# Fitting a minibinder to RsbRD, mutation by mutation

A tryptophan sits on one helix of the target, with arginines to one side of it and leucine and methionines to the other. This mix of charged and oily surface belongs to a bacterial protein containing the N-terminal domain of the RsbT co-antagonist RsbRD, and its partner here was a 65-residue minibinder. All complexes were modelled and all binding outcomes predicted from them, with nothing measured.

Target sequence: MKQPVIRKKNILFNRFVKLIEENYESLTQIFMNDLLRHPETTAYRGIDRDLIYQSSAYIFKDLSKWISREFSKEKIEERYAKIGRDRFEMGIPVHQVIKGLILQRRHIWLFVMDKMYDDKTDYMEALEVNNRVTLYFDRAMLSALKGYNEMINRQLR

Starting binder: MRPEWRKILLELRDVVREALERGEEAAVEAIERFIRSNPSYAIKLRMFAGLFEDAKDALHDLDGL

Computed backbone of the complex, before any changes:
């Protein structure tokens, strides 16, 4: 058994975060394929593929920045509120917007499972990613819902 | 995807697909038997299975391999 190496807890040096960023184009395409065939996200099938790609790829491309607190809480909230408003305008039902974010989060874990060796260092690093990604997507989903509801309220007036 | 992990997941797909014809409970039991039958992958398989709400959700993902 390898001697465990106690690394500084710094998400910027996490192996899985680096691998996700290095493979972000492929991961985005895998996620998009699932989104476009999933029975709970059917509204996305009518949406421009380039739009879906650009709105989805940025989290994978710069994952370390989004989950390291390098970007402020307010920046994350503002971005996802805008996404929520945009999805309302595209006619995507709110539950499908949320399901799309759930699927995106799931694909991060599927990628980690694929790259993970059965050793303590990989388990510790996977747990770090899990905690940070979960917090990020919790905030993203709440903010997207708030933005979506803003548009509903505007429509009711 | 790693070839060895892909092969294991394709085998799991076939097991889940067949068992679901007998219902969700049968599929859950089949997944547990599959994990016990593959001890070198047991930890990864338990983590994988835990990503899904039920066997039907898992099969949807496995059908995309």
């Amino acid at each position: 058994m390898k001697q465990p190496v106690i690394r500084k807890k710094n998400i910027l040096f996490n192996r899985f975060v680096k691998l996700i960023e290095e493979n972000y184009e492929s991961l985005t395409q895998i996620f998009m394929n699932d989104l476009l065939r999933h029975p709970e996200t059917t509204a996305y099938r009518g949406i421009d593929r380039d739009l879906i790609y650009q709105s989805s790829a940025y989290i994978f491309k710069d994952l370390s920045k989004w989950i390291s607190r390098e970007f402020s809480k307010e920046k994350i909230e503002e971005r996802y509120a805008k996404i929520g408003r945009d999805r309302f305008e595209m006619g995507i039902p709110v539950h499908q917007v949320i399901k799309g974010l759930i699927l995106q989060r799931r694909h991060i874990w599927l990628f980690v499972m694929d790259k993970m060796y059965d050793d303590k260092t990989d388990y510790m690093e996977a747990l770090e990613v899990n905690n940070r990604v979960t917090l990020y997507f919790d905030r993203a989903m709440l903010s997207a819902l708030k933005g979506y509801n803003e548009m509903i309220n505007r429509q009711l007036r | 995807m790693r070839p060895e992990w892909r092969k294991i997941l394709l085998e799991l797909r076939d097991v889940v697909r067949e068992a679901l014809e007998r219902g969700e409970e049968a599929a859950v039991e089949a997944i547990e038997r599959f994990i016990r039958s593959n001890p070198s992958y047991a930890i990864k398989l338990r983590m994988f299975a835990g990503l899904f709400e039920d066997a039907k959700d898992a099969l949807h993902d496995l059908d995309g391999l």

## 1. Arginine 2 to isoleucine

In the binder's opening loop, Arg2 hydrogen-bonded to target Tyr117 and, through its backbone, to target Asp114. For this binder, isoleucine was predicted to be binding-neutral, and it was not kept.

Ile2 still rested against Tyr117 and made a backbone bond to Asp114, suggesting that the arginine's charge was dispensable.

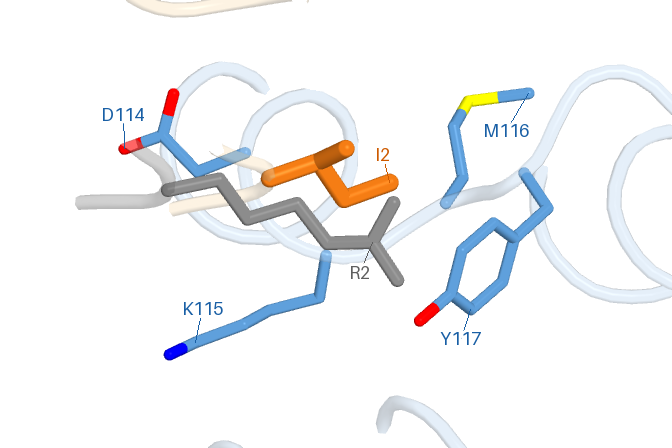
Arginine 2 to isoleucine near target Asp114 and Tyr117, with the old side chain gray, the new one orange and target residues blue. Only one of the repeated predictions is pictured each time, with dashes for its possible hydrogen bonds; only those that persist from model to model count as bonds in the text.

## 2. Leucine 51 to proline, glycine 64 to isoleucine

Leu51, in binder helix 3, lay against target Trp109 and Leu110, while Gly64, in helix 4, grazed target Arg37. As a result of these mutations, predicted affinity was lost, and both were dropped.

The variant could not be placed reliably on the target. Proline may have disrupted helix 3, though neither mutation was tested alone.

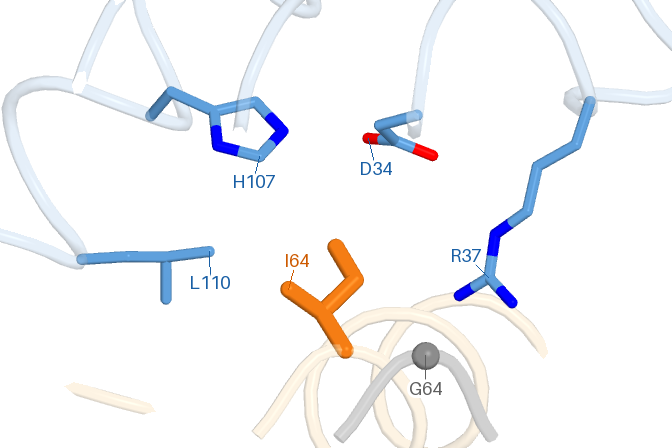
Glycine 64 to isoleucine, with target Asp34, Arg37, His107 and Leu110.

## 3. Aspartate 61 to serine

Asp61, in binder helix 4, only brushed target Arg37 and Leu110. What serine did, basically, was leave predicted binding as it was, so aspartate stayed.

Ser61 made the same faint contacts, so there was probably little to gain or lose.

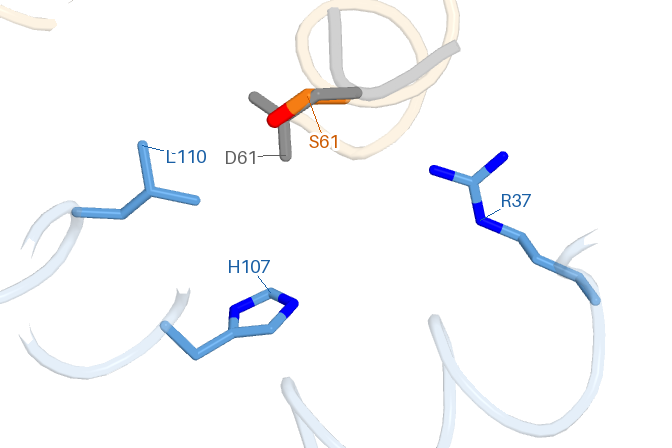
Aspartate 61 to serine, with target Arg37, His107 and Leu110.

## 4. Aspartate 57 to phenylalanine, aspartate 63 to proline

In binder helix 4, Asp57 formed a salt bridge with target Arg106, and Asp63 scarcely reached target Arg37. The pair severely hindered predicted binding and was discarded.

No dependable binding arrangement emerged. Removing the salt bridge, putting proline in a helix, or both could have been responsible.

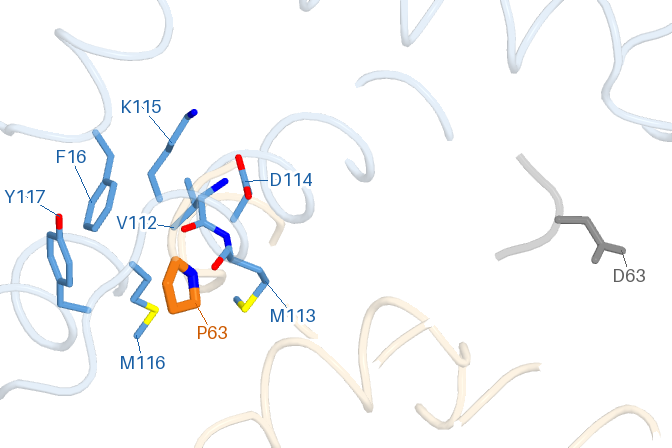
Aspartate 63 to proline, with the variant overlaid on the earlier pose and target residues including Met113, Asp114 and Tyr117.

## 5. Histidine 60 to phenylalanine

His60, in binder helix 4, hydrogen-bonded to target Asp34 and Arg37 and leaned on target His38. With phenylalanine, predicted affinity was gained, making this the best design so far.

Phe60 itself had no stable contact. The binder shifted, bringing its Ile43 against target Asp118 and Asp119 while giving up packing on target Arg106 and Leu110. The benefit may have come from this repositioning.

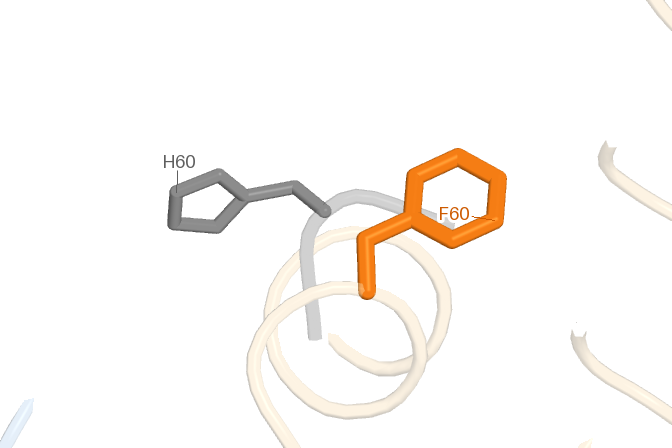
Histidine 60 to phenylalanine, with the old binder overlaid on the new pose and no target residue near enough to draw.

## 6. Isoleucine 43 to methionine, aspartate 57 to arginine

Ile43, in binder helix 3, touched target Asp118, Asp119 and Tyr123, while Asp57 still paired with target Arg106. What these mutations did was reduce predicted binding, and neither was retained.

Met43 lost the Asp119 contact and a backbone bond to Asp118. Arg57 bridged to target Asp34 but sat near positively charged Arg37 and Arg106. Repulsion is a plausible cause, although methionine may have contributed.

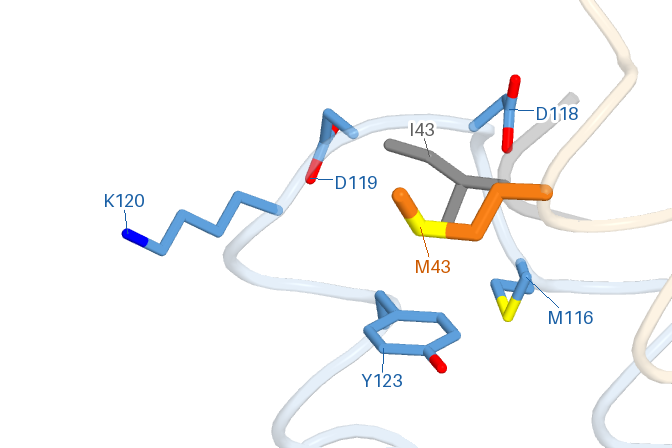
Isoleucine 43 to methionine, with target Asp118, Asp119 and Tyr123.

## 7. Arginine 2 to serine, methionine 47 to phenylalanine

Binder Arg2 held its backbone bond to target Asp114. Met47, in helix 3, nestled among target Met113, Met116, Tyr123, Ala126 and Leu127. For this binder, the combination hindered modelled binding and was set aside.

Ser2 kept the backbone bond and added another hydrogen bond to Asp114, while Phe47 touched the same neighbours as methionine. These contacts do not explain the decline.

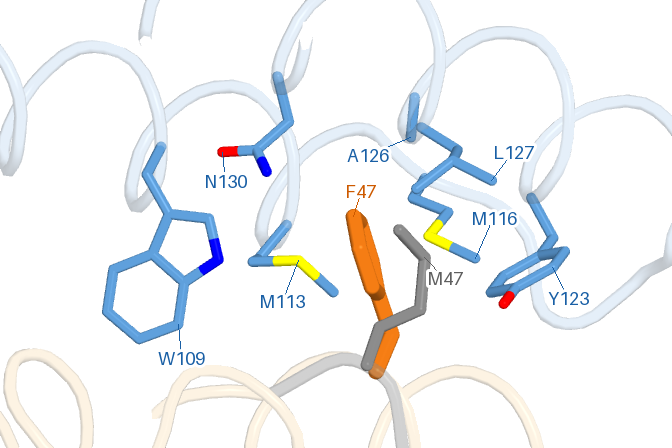
Methionine 47 to phenylalanine, with target Met113, Met116, Tyr123 and Leu127.

## 8. Tryptophan 5 to tyrosine

Trp5, in binder helix 1, rested on target Met113 and Asp114. As a result of the swap, a great deal of predicted affinity was lost, so tryptophan stayed.

Tyr5 only skimmed Met113, and binder residues 43 and 44 also lost contacts. The smaller ring probably could not span the surface that tryptophan covered.

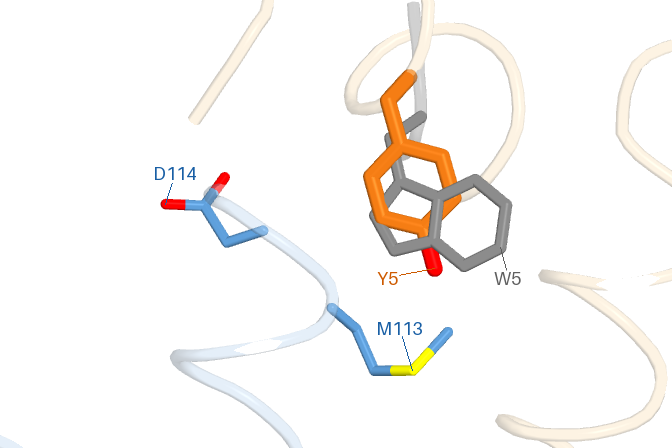
Tryptophan 5 to tyrosine, with target Met113 and Asp114.

## 9. Aspartate 57 to glutamate

This mutation lengthened the binder acid paired with target Arg106. It basically left predicted binding where it was and was not adopted.

Glu57 kept that bridge, added one to target Lys99 and hydrogen-bonded to target His38, but it also approached the target's negative Glu40. The attractions and repulsion may have cancelled.

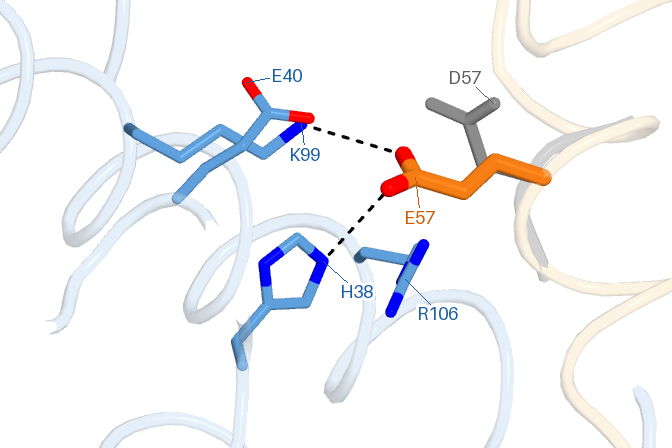
Aspartate 57 to glutamate, with target His38, Glu40, Lys99 and Arg106.

## 10. Lysine 44 to arginine, aspartate 61 to tyrosine

Lys44, in binder helix 3, hydrogen-bonded to the backbone of target Met113 and Met116. Binder Asp61 now bridged to target Arg37 but lay near the like-charged Asp34. Together, the mutations helped predicted binding, and both entered the best design so far.

The pose shifted again. Arg44 preserved those backbone bonds and added a salt bridge to target Asp118, while Tyr61 settled on target Leu110. Either the new charge pair or the trade of an acid for aromatic packing could explain the gain.

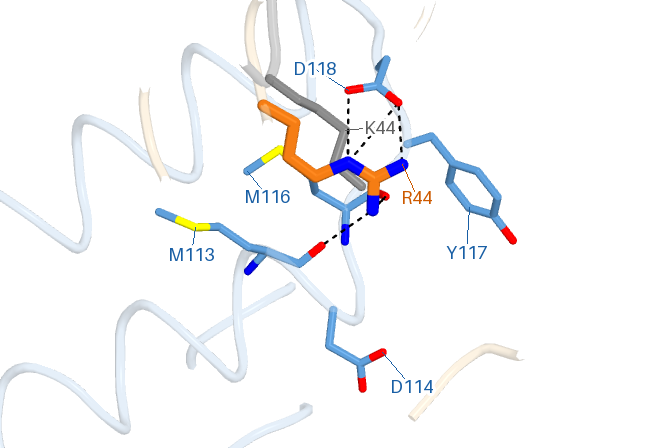
Lysine 44 to arginine, with target Met113, Met116 and Asp118.

## 11. Leucine 51 to aspartate

Binder Leu51 now lay against target Arg106, Trp109, Leu110 and Met113. As a result of the change to aspartate, predicted affinity was gained, and this variant became the best design so far.

Asp51 kept the Trp109 contact and a backbone bond to Arg106, and formed a salt bridge with target Arg105. Where the oily patch meets the arginines, pairing charges apparently outweighed the lost packing.

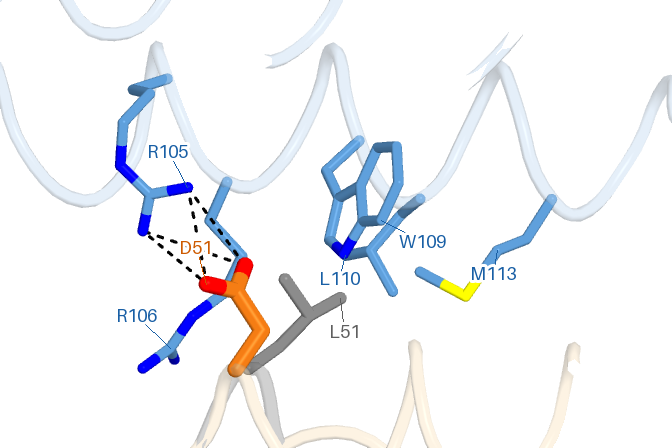
Leucine 51 to aspartate, with target Arg105, Arg106 and Trp109.

## 12. Arginine 2 to valine, tyrosine 61 to phenylalanine

Binder Arg2 touched target Tyr117 and bonded through its backbone to Asp114, while binder Tyr61 covered target Leu110. What this pair did was sharply reduce predicted binding, and it was dropped.

Phe61 still reached Leu110 and added target His107. Val2, however, lost its backbone bond, and binder Arg44 let go of target Met113. A disturbed opening loop is a reasonable suspect, but the missing tyrosine hydroxyl cannot be excluded.

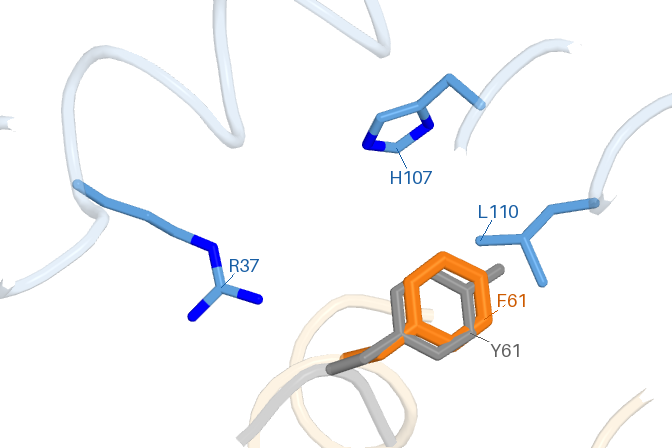
Tyrosine 61 to phenylalanine, with target Arg37, His107 and Leu110.

## 13. Arginine 44 to asparagine, phenylalanine 52 to glutamate

Binder Arg44 gripped the target backbone and now paired with target Asp119. Phe52, in the loop after helix 3, lay on target Arg106 and Leu110. For this binder, the mutations greatly hindered predicted binding, and neither was kept.

The variant found no convincing placement. Asparagine probably lacked the reach and charge of arginine, and glutamate removed an aromatic surface, but their effects cannot be separated.

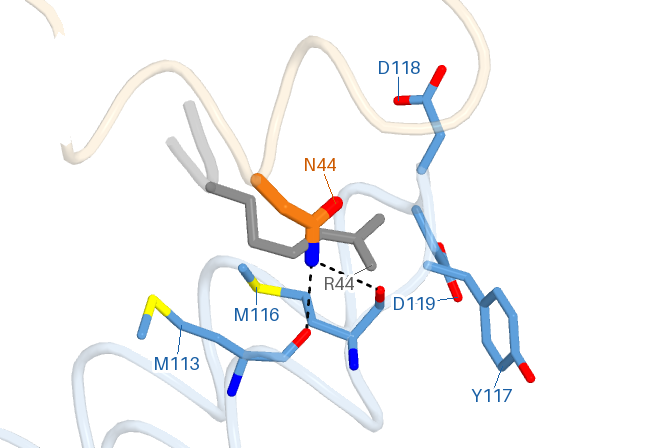
Arginine 44 to asparagine, with target Met113, Met116 and Asp119.

## 14. Phenylalanine 60 to histidine

By now, binder Phe60 rested against target Arg37, His38 and Pro39. With the original histidine restored, predicted affinity was lost, so phenylalanine remained.

His60 made the same contacts, including a backbone bond to Arg37. The preference agreed with variant 5, though the contacts leave its cause unclear.

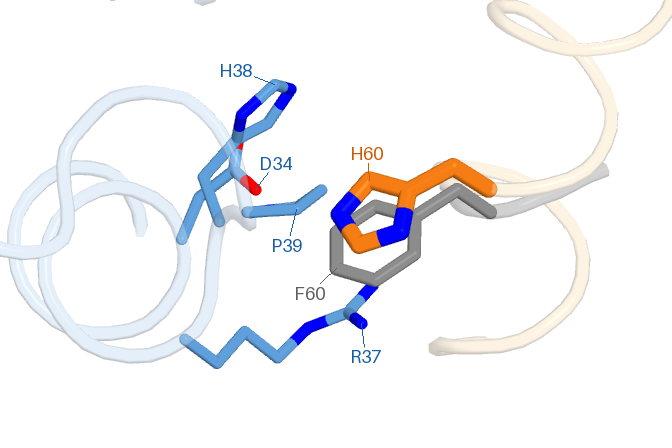
Phenylalanine 60 to histidine, with target Asp34, Arg37, His38 and Pro39.

## 15. Isoleucine 43 to alanine

Binder Ile43 touched target Asp119 and Tyr123. What trimming it did, basically, was leave computed binding unchanged, and isoleucine stayed.

Ala43 still reached Tyr123, while binder Arg44 switched its salt bridge from Asp119 to Asp118. Bulk at position 43 seemed unnecessary.

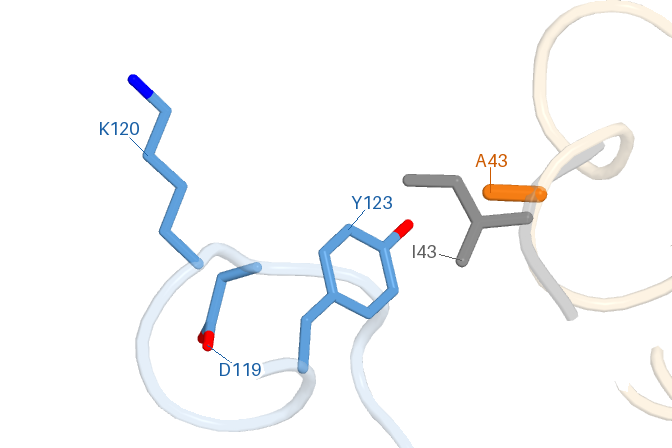
Isoleucine 43 to alanine, with target Asp119, Lys120 and Tyr123.

## 16. Arginine 2 to proline

Binder Arg2 still leaned on target Tyr117 and made its backbone bond to target Asp114. As a result of the proline, much predicted affinity was lost, and the mutation was rejected.

Pro2 kept the Tyr117 contact but lost the bond, and binder Arg44 and Phe48 stopped packing against target Met113. Proline has no backbone NH to donate. Alongside the tolerated isoleucine, this suggests that the main chain mattered more here than the charge.

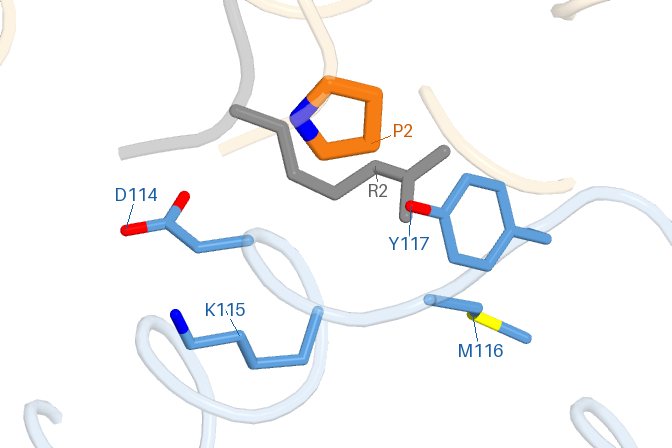
Arginine 2 to proline, with target Asp114 and Tyr117.

## What this target wants from a binder

The overall best was variant 11, with a confidently modelled interface and far better predicted binding than the start. It carried lysine 44 to arginine, leucine 51 to aspartate, histidine 60 to phenylalanine and aspartate 61 to tyrosine.

Final binder: MRPEWRKILLELRDVVREALERGEEAAVEAIERFIRSNPSYAIRLRMFAGDFEDAKDALFYLDGL

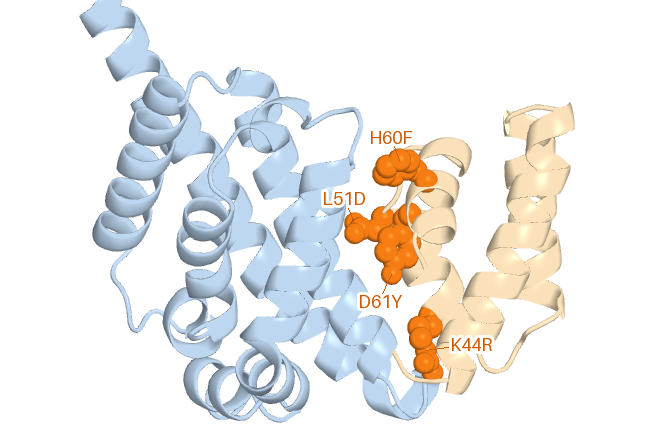
The final complex, with the target pale blue, the binder pale orange and side chains that differ from the start as orange spheres.

The predictions favor covering the target's oily patch of Trp109, Leu110, Met113 and Met116 with large hydrophobic side chains. Binder Trp5 had the clearest individual support, and Met47, Phe48, Phe52 and Tyr61 completed the cover. At binder position 60, beside target Arg37 through Pro39, phenylalanine was preferred to histidine.

Around that patch, they favor complementary charges: aspartate at 51 for target Arg105, and either acid at 57 for target Arg106. Position 44 appears to suit a long, positive side chain that reaches both the target backbone and Asp118 or Asp119, although arginine's gain was seen only together with Tyr61. Position 2 appears to need its backbone bond to target Asp114, while position 43 can be small.

The predictions argue against proline at 2 and tyrosine at 5. Less certainly, because these came in pairs, they also disfavor prolines in the contacting helices, removing the acid at 57, and combining a short neutral residue at 44 with an acid at 52.